Changing a minibinder against a SUKH-4 immunity protein

The target is the SUKH-4 immunity protein from unclassified Candidatus Kentron.

Target sequence: MKKEDFELGKEFYTATGKWRCTDIGTRVILAIHLNQENSENYNGPPYSIPEEIFDEYDMEGCSLDPTEFAPMDLEDTKQNIPKSKKFSDIEDAMMFVSFGGYGENIALLDKSTGKIYYRSSDYGDVDEFEEFPEFEEFPEDGYDPDIHIAIPHKNDLDLGRDLVFEFVERFIPDDYGRVDKIFRKQGAYSRYKDLLDSKGILQKWYDFENQREQLALLAWCEENEIDVSD

Starting binder sequence: GKIDLKNMTAEELFEMAKEEVKRIIDSIDKGEIDEAVIKRVKRLFLLITAIHPKMLKMDDEENEKYRKRLRELFRIYEDIIDKVQ

Computed backbone of the complex, before any changes:
Amino acid sequence: MKKEDFELGKEFYTATGKWRCTDIGTRVILAIHLNQENSENYNGPPYSIPEEIFDEYDMEGCSLDPTEFAPMDLEDTKQNIPKSKKFSDIEDAMMFVSFGGYGENIALLDKSTGKIYYRSSDYGDVDEFEEFPEFEEFPEDGYDPDIHIAIPHKNDLDLGRDLVFEFVERFIPDDYGRVDKIFRKQGAYSRYKDLLDSKGILQKWYDFENQREQLALLAWCEENEIDVSD
Amino acid sequence: GKIDLKNMTAEELFEMAKEEVKRIIDSIDKGEIDEAVIKRVKRLFLLITAIHPKMLKMDDEENEKYRKRLRELFRIYEDIIDKVQ
């Protein structure tokens, strides 16, 4: 579905079940998950159950047809990807490190225990907030390079512009020059995603991106002798 | 006074982050990328970062439910940063 397909109170489906649209912003919508037996919990606003945010990516996973979400064969996405908690924790850590700039968020894996330590820099200029939730401290005996390894930023794994051009060469090679021009200026990913959306392949890009992130991280684990089979 | 994030629940932090996202996106779509929007983006970064220690204390079942919501916020934040740079 696209943003224009939504209206207040409209019911729709995702792979996780049935939803109702509760708010329409300019580029996002809010919805509640209709997964509870007591229909009084769906009354609002204000709603007693969480409203969830759907962006353009999430909207592509929505349909008015519940049969579209019959059990999906995600073999290409799930093949060779560990289902272990340890690998899932490492994936989450890479997202933590990657959503900020280099060095803003840091995650340190203890290879011997599987424990991950987190640290974030302070913004300093945000006057509205005080008393931040604490991360567990890094080990007191300090850093040991034989045991502790920094979780990579996704750009350290070539999951930035190189991945874009790999996708373009594979799926829309005639647009290589256009995408090259897009990436000569700051803010390129929005314009790139708009181009992909205009061609109806934005979801294919997200699936490709997710698969390549998981495979690159698994390769990184193997390179560094990190066992994620548990 | 200032808002104390340490004593807020994960759900309260997600709700605050959701409101910041809505306001930021609405402003961007109106072409209003000014100092106020940049300040909201800084608040959003801190809210998302503050959710993480709360989730580390959850049991595996509860953590899994919030993990998907947090991953969505990370992706939304990245899209916002791309638009405001």
């Amino acid at each position: 579905m696209k943003k224009e397909d939504f209206e207040l109170g409209k019911e729709f489906y995702t792979a996780t079940g049935k939803w109702r649209c509760t708010d329409i912003g300019t580029r996002v919508i809010l919805a509640i998950h209709l997964n509870q037996e007591n229909s009084e919990n769906y009354n609002g606003p204000p709603y007693s159950i969480p409203e969830e945010i759907f962006d353009e990516y999430d909207m592509e996973g929505c349909s008015l047809d519940p049969t579209e979400f019959a059990p999906m064969d995600l073999e290409d996405t799930k093949q060779n990807i560990p289902k272990s908690k340890k690998f899932s924790d490492i994936e989450d850590a890479m997202m933590f490190v990657s959503f900020g700039g280099y060095g803003e968020n840091i995650a340190l894996l203890d290879k011997s225990t599987g424990k991950i330590y987190y640290r974030s820099s302070d913004y300093g200029d945000v006057d509205e907030f005080e008393e931040f939730p604490e991360f567990e401290e890094f080990p007191e005996d300090g850093y040991d390079p034989d045991i502790h390894i920094a979780i990579p930023h996704k750009n350290d794994l070539d999951l930035g512009r190189d991945l874009v051009f790999e996708f373009v060469e594979r799926f829309i090679p005639d647009d290589y020059g256009r995408v090259d021009k897009i990436f000569r200026k700051q803010g390129a990913y929005s314009r790139y995603k708009d181009l992909l959306d205009s061609k109806g392949i934005l979801q294919k890009w997200y699936d490709f991106e997710n698969q390549r992130e998981q495979l690159a991280l698994l390769a990184w684990c193997e390179e560094n002798e990190i066992d994620v089979s548990d | 006074g200032k808002i104390d994030l340490k004593n807020m629940t994960a759900e309260e932090l997600f709700e605050m982050a959701k409101e910041e996202v809505k306001r930021i996106i609405d402003s961007i779509d109106k072409g209003e990328i000014d100092e106020a929007v940049i300040k909201r983006v800084k608040r959003l970064f801190l809210l998302i970062t503050a959710i993480h220690p709360k989730m580390l204390k959850m049991d595996d079942e509860e953590n899994e439910k919030y993990r998907k919501r947090l991953r969505e916020l990370f992706r939304i934040y990245e899209d916002i940063i791309d638009k405001v740079q």

Every structure and binding outcome described here is computed rather than measured.

1. The first trial makes I3T/F45L in the starting binder, which serves as the baseline. I3, in the N-terminal loop, hydrogen-bonds backbone to backbone with target E128 and E130, while F45 in helix 2 touches target F99, N105 and Y123. Once these changes are in place, the binder is predicted to bind more loosely, so they are dropped. T3 keeps the loop's contacts, but L45 reaches only F99, suggesting that branched leucine covers this surface less well than a flat ring.

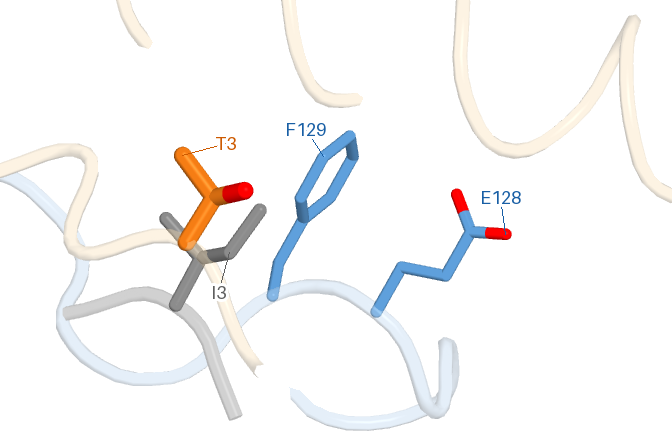
I3T beside target E128 and F129, with the old side chain gray, the new one orange and target residues blue. Dashes in these pictures mark polar contacts in a single prediction; the description keeps to bonds found in a majority of the models.

2. D29T/R43K changes a helix 1 residue with no steady target contact and a helix 2 arginine that lies against target F129 and forms a salt bridge with E128. The variant keeps its predicted affinity, and the baseline stands. K43 makes the same contacts, so either positive side chain seems to serve.

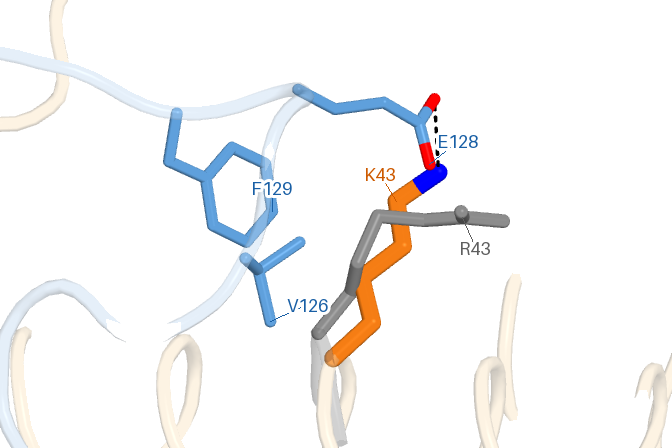
R43K with target V126, E128 and F129.

3. D29E/L47V alters that same helix 1 position along with L47 in helix 2, which rests on target F129. According to the structural model, binding is essentially unaffected, and neither change is kept. V47 still reaches F129, which may explain why a smaller hydrophobic residue is tolerated.

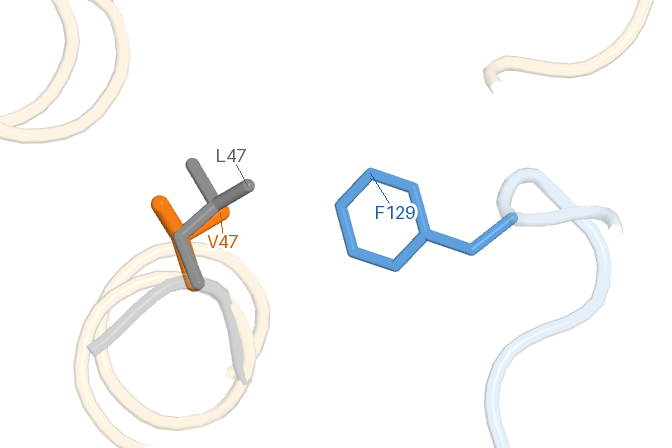
L47V next to target F129.

4. Here A50I/D82E is examined. A50 in helix 2 touches target P133, while D82 in helix 3 hydrogen-bonds to the backbone of target Y189 and S190 and to the S190 side chain. Predicted binding is diminished, and the pair is discarded. I50 adds contact with target Y123, and E82 keeps the backbone bonds but loses the one to the serine side chain. Glutamate may be too long for this site, though the bulk of I50 could also matter.

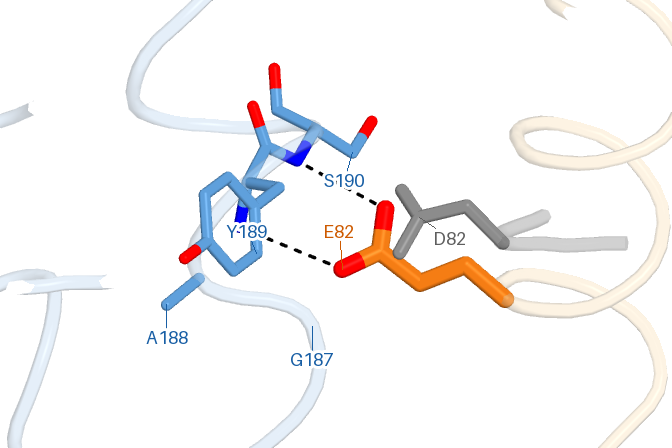
D82E with target G187, A188, Y189 and S190.

5. K39R/L47Y/T49N lies wholly in helix 2, where K39 pairs with target E128, L47 touches target F129, and T49 meets target F96 and F135. With these changes, the modelled binder holds the target more loosely, so the baseline stays. R39 only grazes E128, Y47 remains on F129, and N49 shifts to target F99, with hydrogen bonds to target N105 and S120. Those bonds may not repay the lost salt bridge and threonine packing.

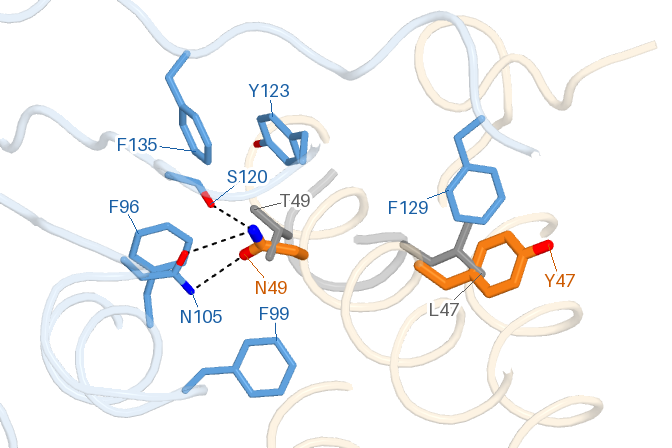
T49N and L47Y among target F96, F99, N105, S120, F129 and F135.

6. Next comes D4N/L46V/R71K. Loop residue D4 touches target E131, L46 in helix 2 sits among target Y123, V126, F129 and F132, and R71 in helix 3 touches target M95 and pairs with D92. The variant's computed affinity is about the same, and it is not kept. N4 and V46 retain their neighbours, while K71 trades D92 for a salt bridge with target E213 and a hydrogen bond to N210, plausibly an even exchange.

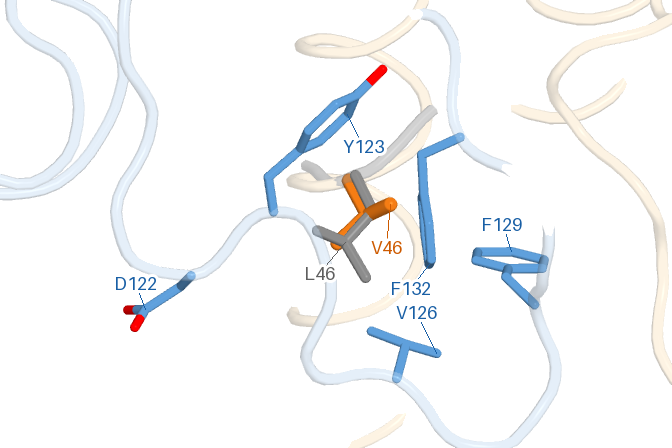
L46V among target Y123, V126, F129 and F132.

7. K42R/H52Y/P53A returns to helix 2. K42 touches target Y123, H52 lies against target F96, Y118 and F135, and P53 meets target P133, E134 and F135. According to the model, the combination increases binding, and it becomes the baseline. Y52 sits against target D92, F96 and Y118, hydrogen-bonding to Y118 and the D92 backbone. R42 bonds to the target D122 backbone and touches V126, while A53 stays on P133 and F135. Tyrosine's longer reach may suit this aromatic patch, and removing proline may steady the helix, but no change can be credited alone.

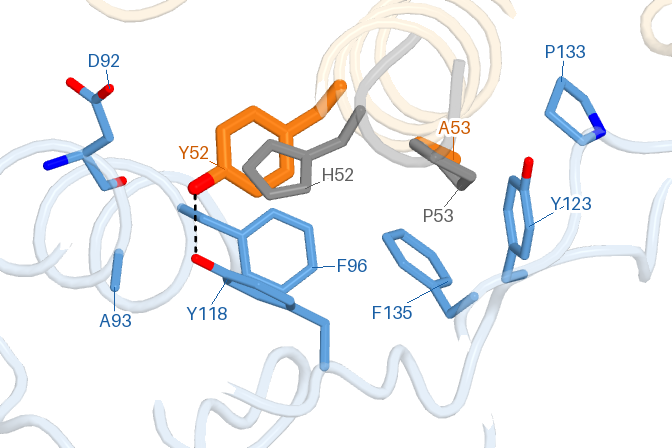
H52Y and P53A with target D92, F96, Y118, P133 and F135.

8. This trial examines F74K/Q85L. F74 in helix 3 lies on target M95, F96 and F99, and the binder's terminal Q85 bonds through its backbone to target Q186. Predicted binding is diminished, and the baseline is retained. L85 keeps the backbone bond, whereas K74 exchanges F96 for target S98 and approaches target K154. A positive charge on a hydrophobic patch, close to a like charge, is the probable cost.

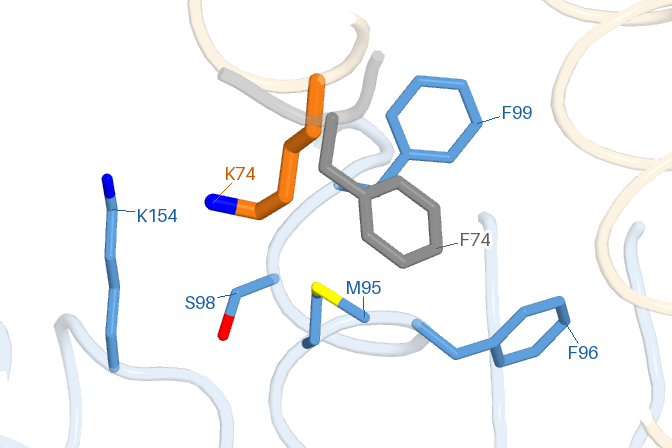
F74K with target M95, F96, S98, F99 and K154.

9. Y52F/R71K removes the hydroxyl from Y52, which bonds to target Y118 and D92, and replaces R71, now touching only target M95. Once both changes are made, the binder is expected to bind as before, so neither is carried forward. F52 loses the hydrogen bonds but stays against target F96 and Y118, and K71 adds a bond to target N210. The ring may matter more than its hydroxyl, unless the lysine compensates.

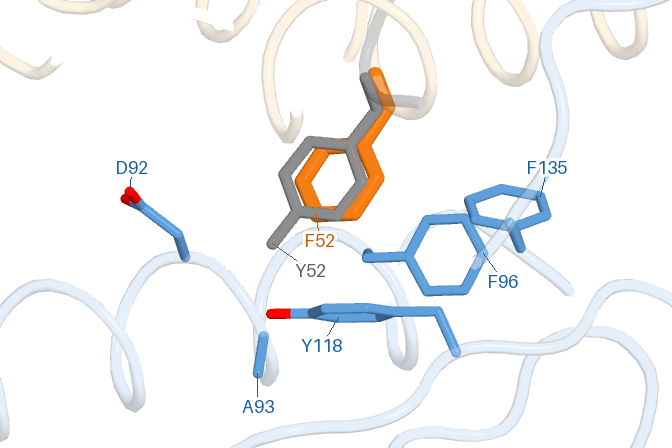
Y52F with target D92, F96 and Y118.

10. In F45W/T49L/K83T, the original F45 touches target F99, T49 touches target Y123 and F135, and K83 in helix 3 touches target S190. The variant loses predicted affinity and is set aside. W45 finds no new partner, L49 moves to target F96 and F99, and T83 leaves S190 and merely brushes the nearby target loop. The larger helix 2 residues may fit poorly, but the contacts do not single out a cause.

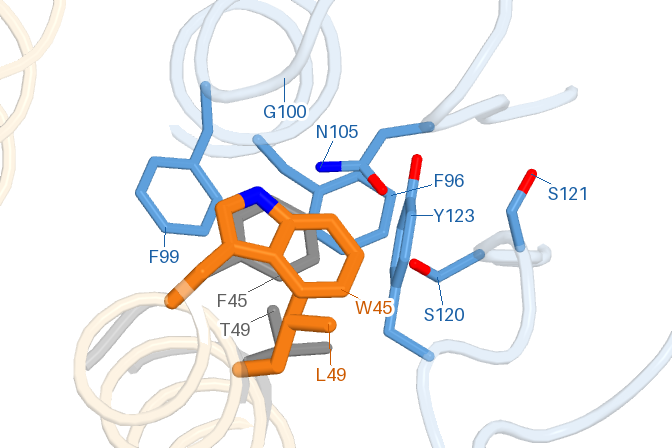
T49L and F45W with target F96, F99, N105 and Y123.

11. R43M/F45I replaces the arginine lying along target E128 and F129 and the ring resting on target F99. In the structural model, this decreases binding, and the baseline stays. I45 touches target F99 and Y123, but M43 has no steady partner, and binder I3 loses its backbone bond to E128. Losing the positive charge may loosen this acidic target loop, although isoleucine's shape could equally be responsible.

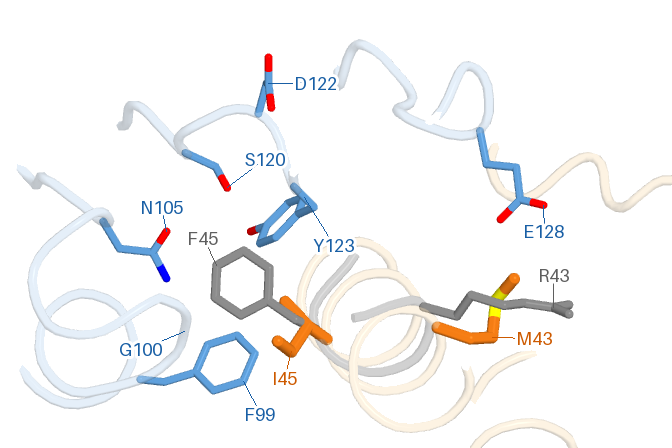
F45I and R43M with target F99, Y123 and E128.

12. Here F45M/L47F is examined, at positions touching target F99 and F129, respectively. Computed binding is essentially unaffected, and the pair is not kept. M45 holds F99 and reaches target D122, while F47 stays on F129. Flexible, unbranched methionine may be able to follow the surface that phenylalanine covers.

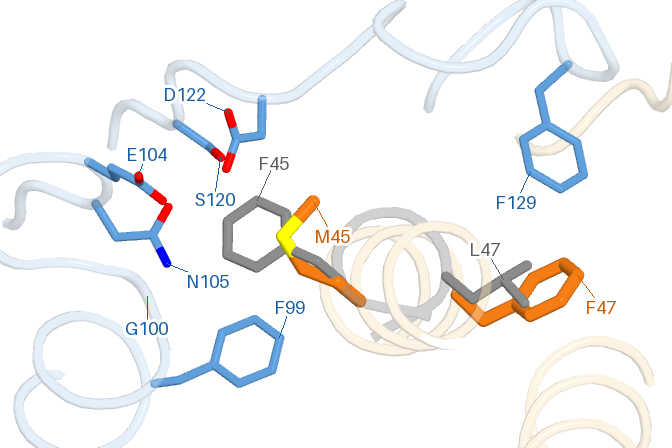
F45M and L47F with target F99, D122 and F129.

13. F45I/R71K alters the residues resting on target F99 and M95. With both in place, the binder is predicted to bind more loosely, so they are dropped. I45 adds target Y123 and K71 pairs with target E213, but binder T49 loses Y123 and binder Y52 loses its bond to target Y118. Since R71K is tolerated in trials 6 and 9, branched isoleucine is the likelier cause, perhaps by shifting helix 2.

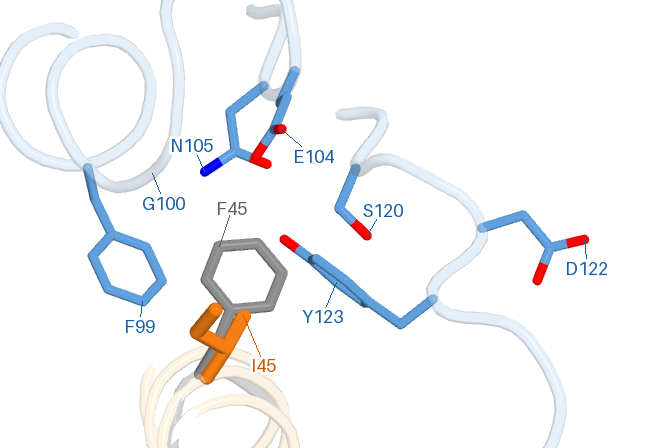
F45I with target F99, N105, D122 and Y123.

14. F45L/F74Y/K83A changes F45 on target F99, F74 on target M95, F96 and F99, and K83 on target S190. The variant loses modelled affinity, and the baseline stands. L45 touches target F99 and G100, and Y74 leaves F96 and bonds to the target S98 backbone. A83 has no steady contact, and neighbouring binder D82 lets go of target G187 and A188. Leucine is suspect, as in trial 1, but so is the loosened end of helix 3.

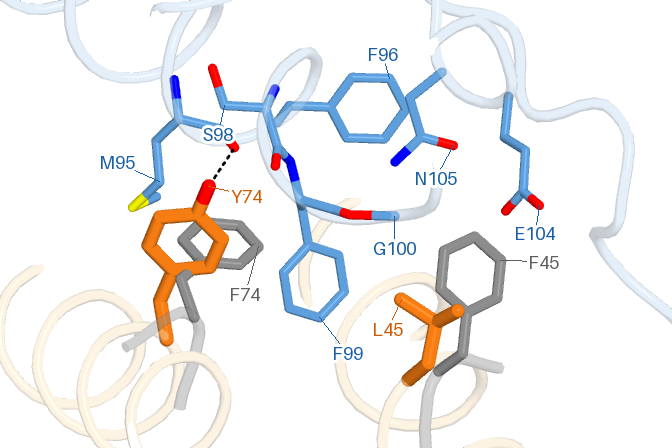
F74Y and F45L with target M95, F96, S98, F99 and G100.

15. L46V/F74Y changes the leucine among target Y123, V126 and F129 and the ring on target M95, F96 and F99. According to the model, the pair increases binding, and it becomes the baseline. V46 adds target F132, Y74 keeps M95 and F99, and binder F45 gains target N105 and D122, although binder E78 loses its salt bridge with target K154. The smaller valine may let helix 2 settle more snugly. Neither change brings a gain in its earlier combination, so the benefit may depend on the surrounding sequence.

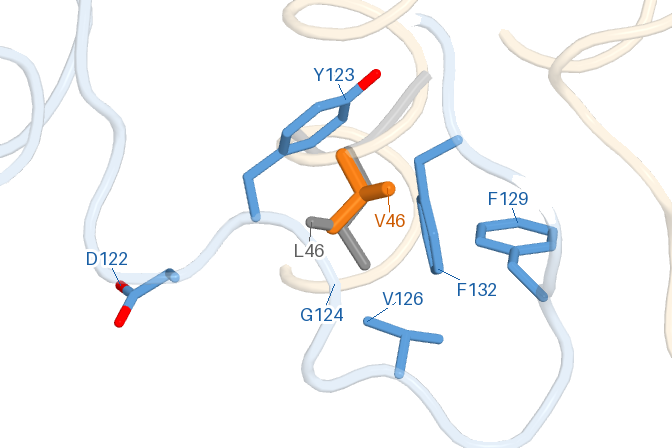
L46V with target D122, Y123, V126, F129 and F132.

16. Now L5W/Y52M/L56E is examined. Loop residue L5 lies on target F129 and F132 and pairs with the backbone of E130 and E131. In helix 2, Y52 touches target D92, F96, Y118 and F135, and L56 shares Y118 and F135. Predicted binding is greatly diminished, and the variant is discarded. W5 abandons both phenylalanines for target P133, M52 lacks the hydrogen bond to Y118, and E56 leaves Y118 and nears negatively charged target E136. A displaced loop, poorer packing and charge repulsion may all contribute.

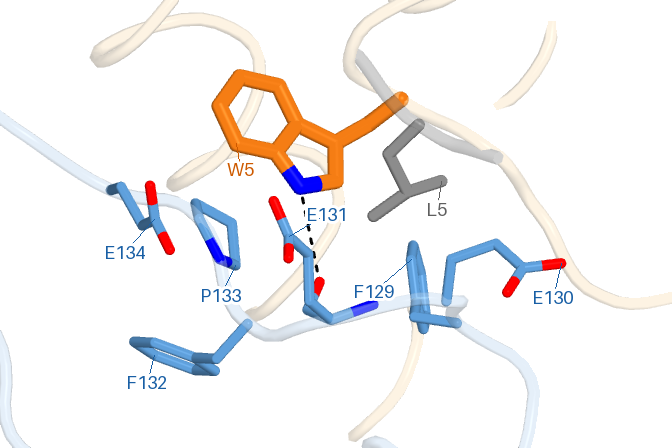
L5W with target F129, E130, E131, F132 and P133.

17. K57I/D60K/R71K replaces a helix 2 lysine that only grazes target E134 and two helix 3 residues forming salt bridges, D60 with target K85 and R71 with target D92. Once changed, the binder is expected to bind much as before, and the baseline stays. I57 and K60 have no steady contacts, and K71 rests on target M95. The lost bridges appear dispensable, or are offset as binder E78 pairs again with target K154.

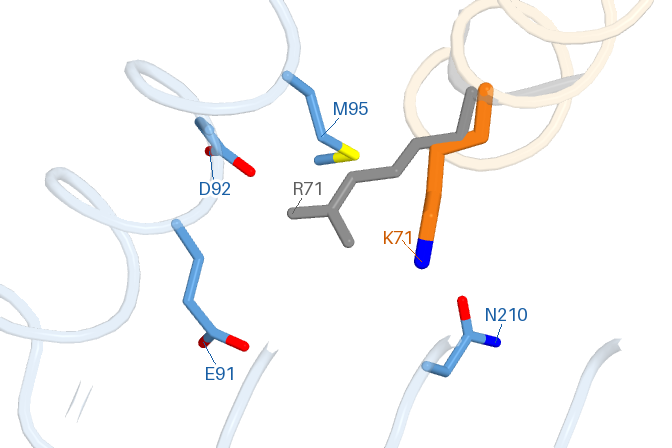
R71K with target E91, D92, M95 and N210.

18. F45L/L47I changes F45, now against target F99, N105 and D122, and L47, on target F129. The variant loses predicted affinity and is not kept. I47 preserves its contact, but L45 retains only F99, which again points to leucine covering too little of this surface.

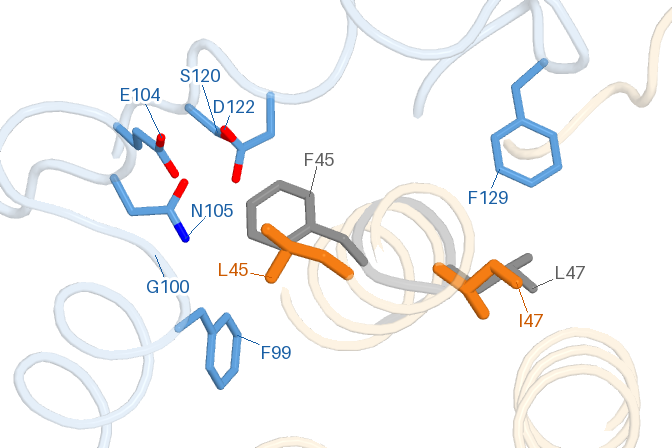
F45L and L47I with target F99, N105, D122 and F129.

The best design is the baseline from trial 15, carrying K42R/L46V/H52Y/P53A/F74Y. It is predicted to bind far better than the starting binder, and its interface is modelled with confidence.

Final binder sequence: GKIDLKNMTAEELFEMAKEEVKRIIDSIDKGEIDEAVIKRVRRLFVLITAIYAKMLKMDDEENEKYRKRLRELYRIYEDIIDKVQ

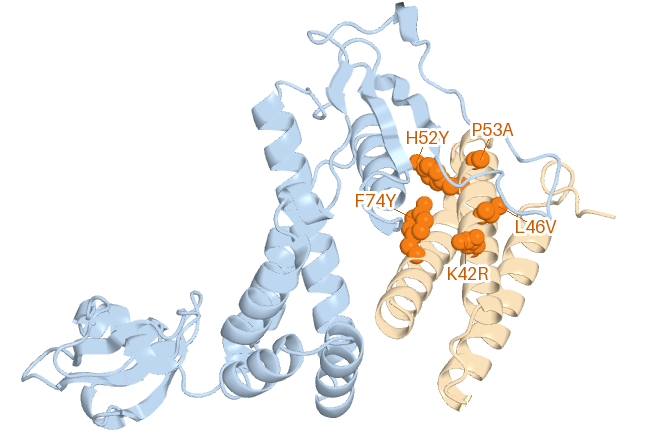
The final complex, with the target pale blue, the binder pale orange and side chains that differ from the start as orange spheres.

The predictions favor a binder that covers the target's aromatic surfaces with closely fitting side chains. Around target F99, they favor phenylalanine at binder position 45, with methionine tolerated, and an aromatic ring at 74. Around target F96, Y118 and F135, they favor tyrosine or phenylalanine at 52, accompanied by binder T49, A53 and L56. Around target F129 and F132, they favor binder L5 and V46, with the N-terminal loop paired to the target's backbone. Polar support comes from arginine or lysine at binder position 43, facing target E128, and aspartate at 82, facing the backbone of target Y189 and S190. Binder positions 29, 47, 57, 60 and 71 appear more forgiving.

The predictions most consistently disfavor leucine or isoleucine at binder position 45. They also argue against tryptophan at 5 or 45, larger residues at 49, a positive charge at 74 and a negative charge at 56, though each of these is seen only alongside other changes.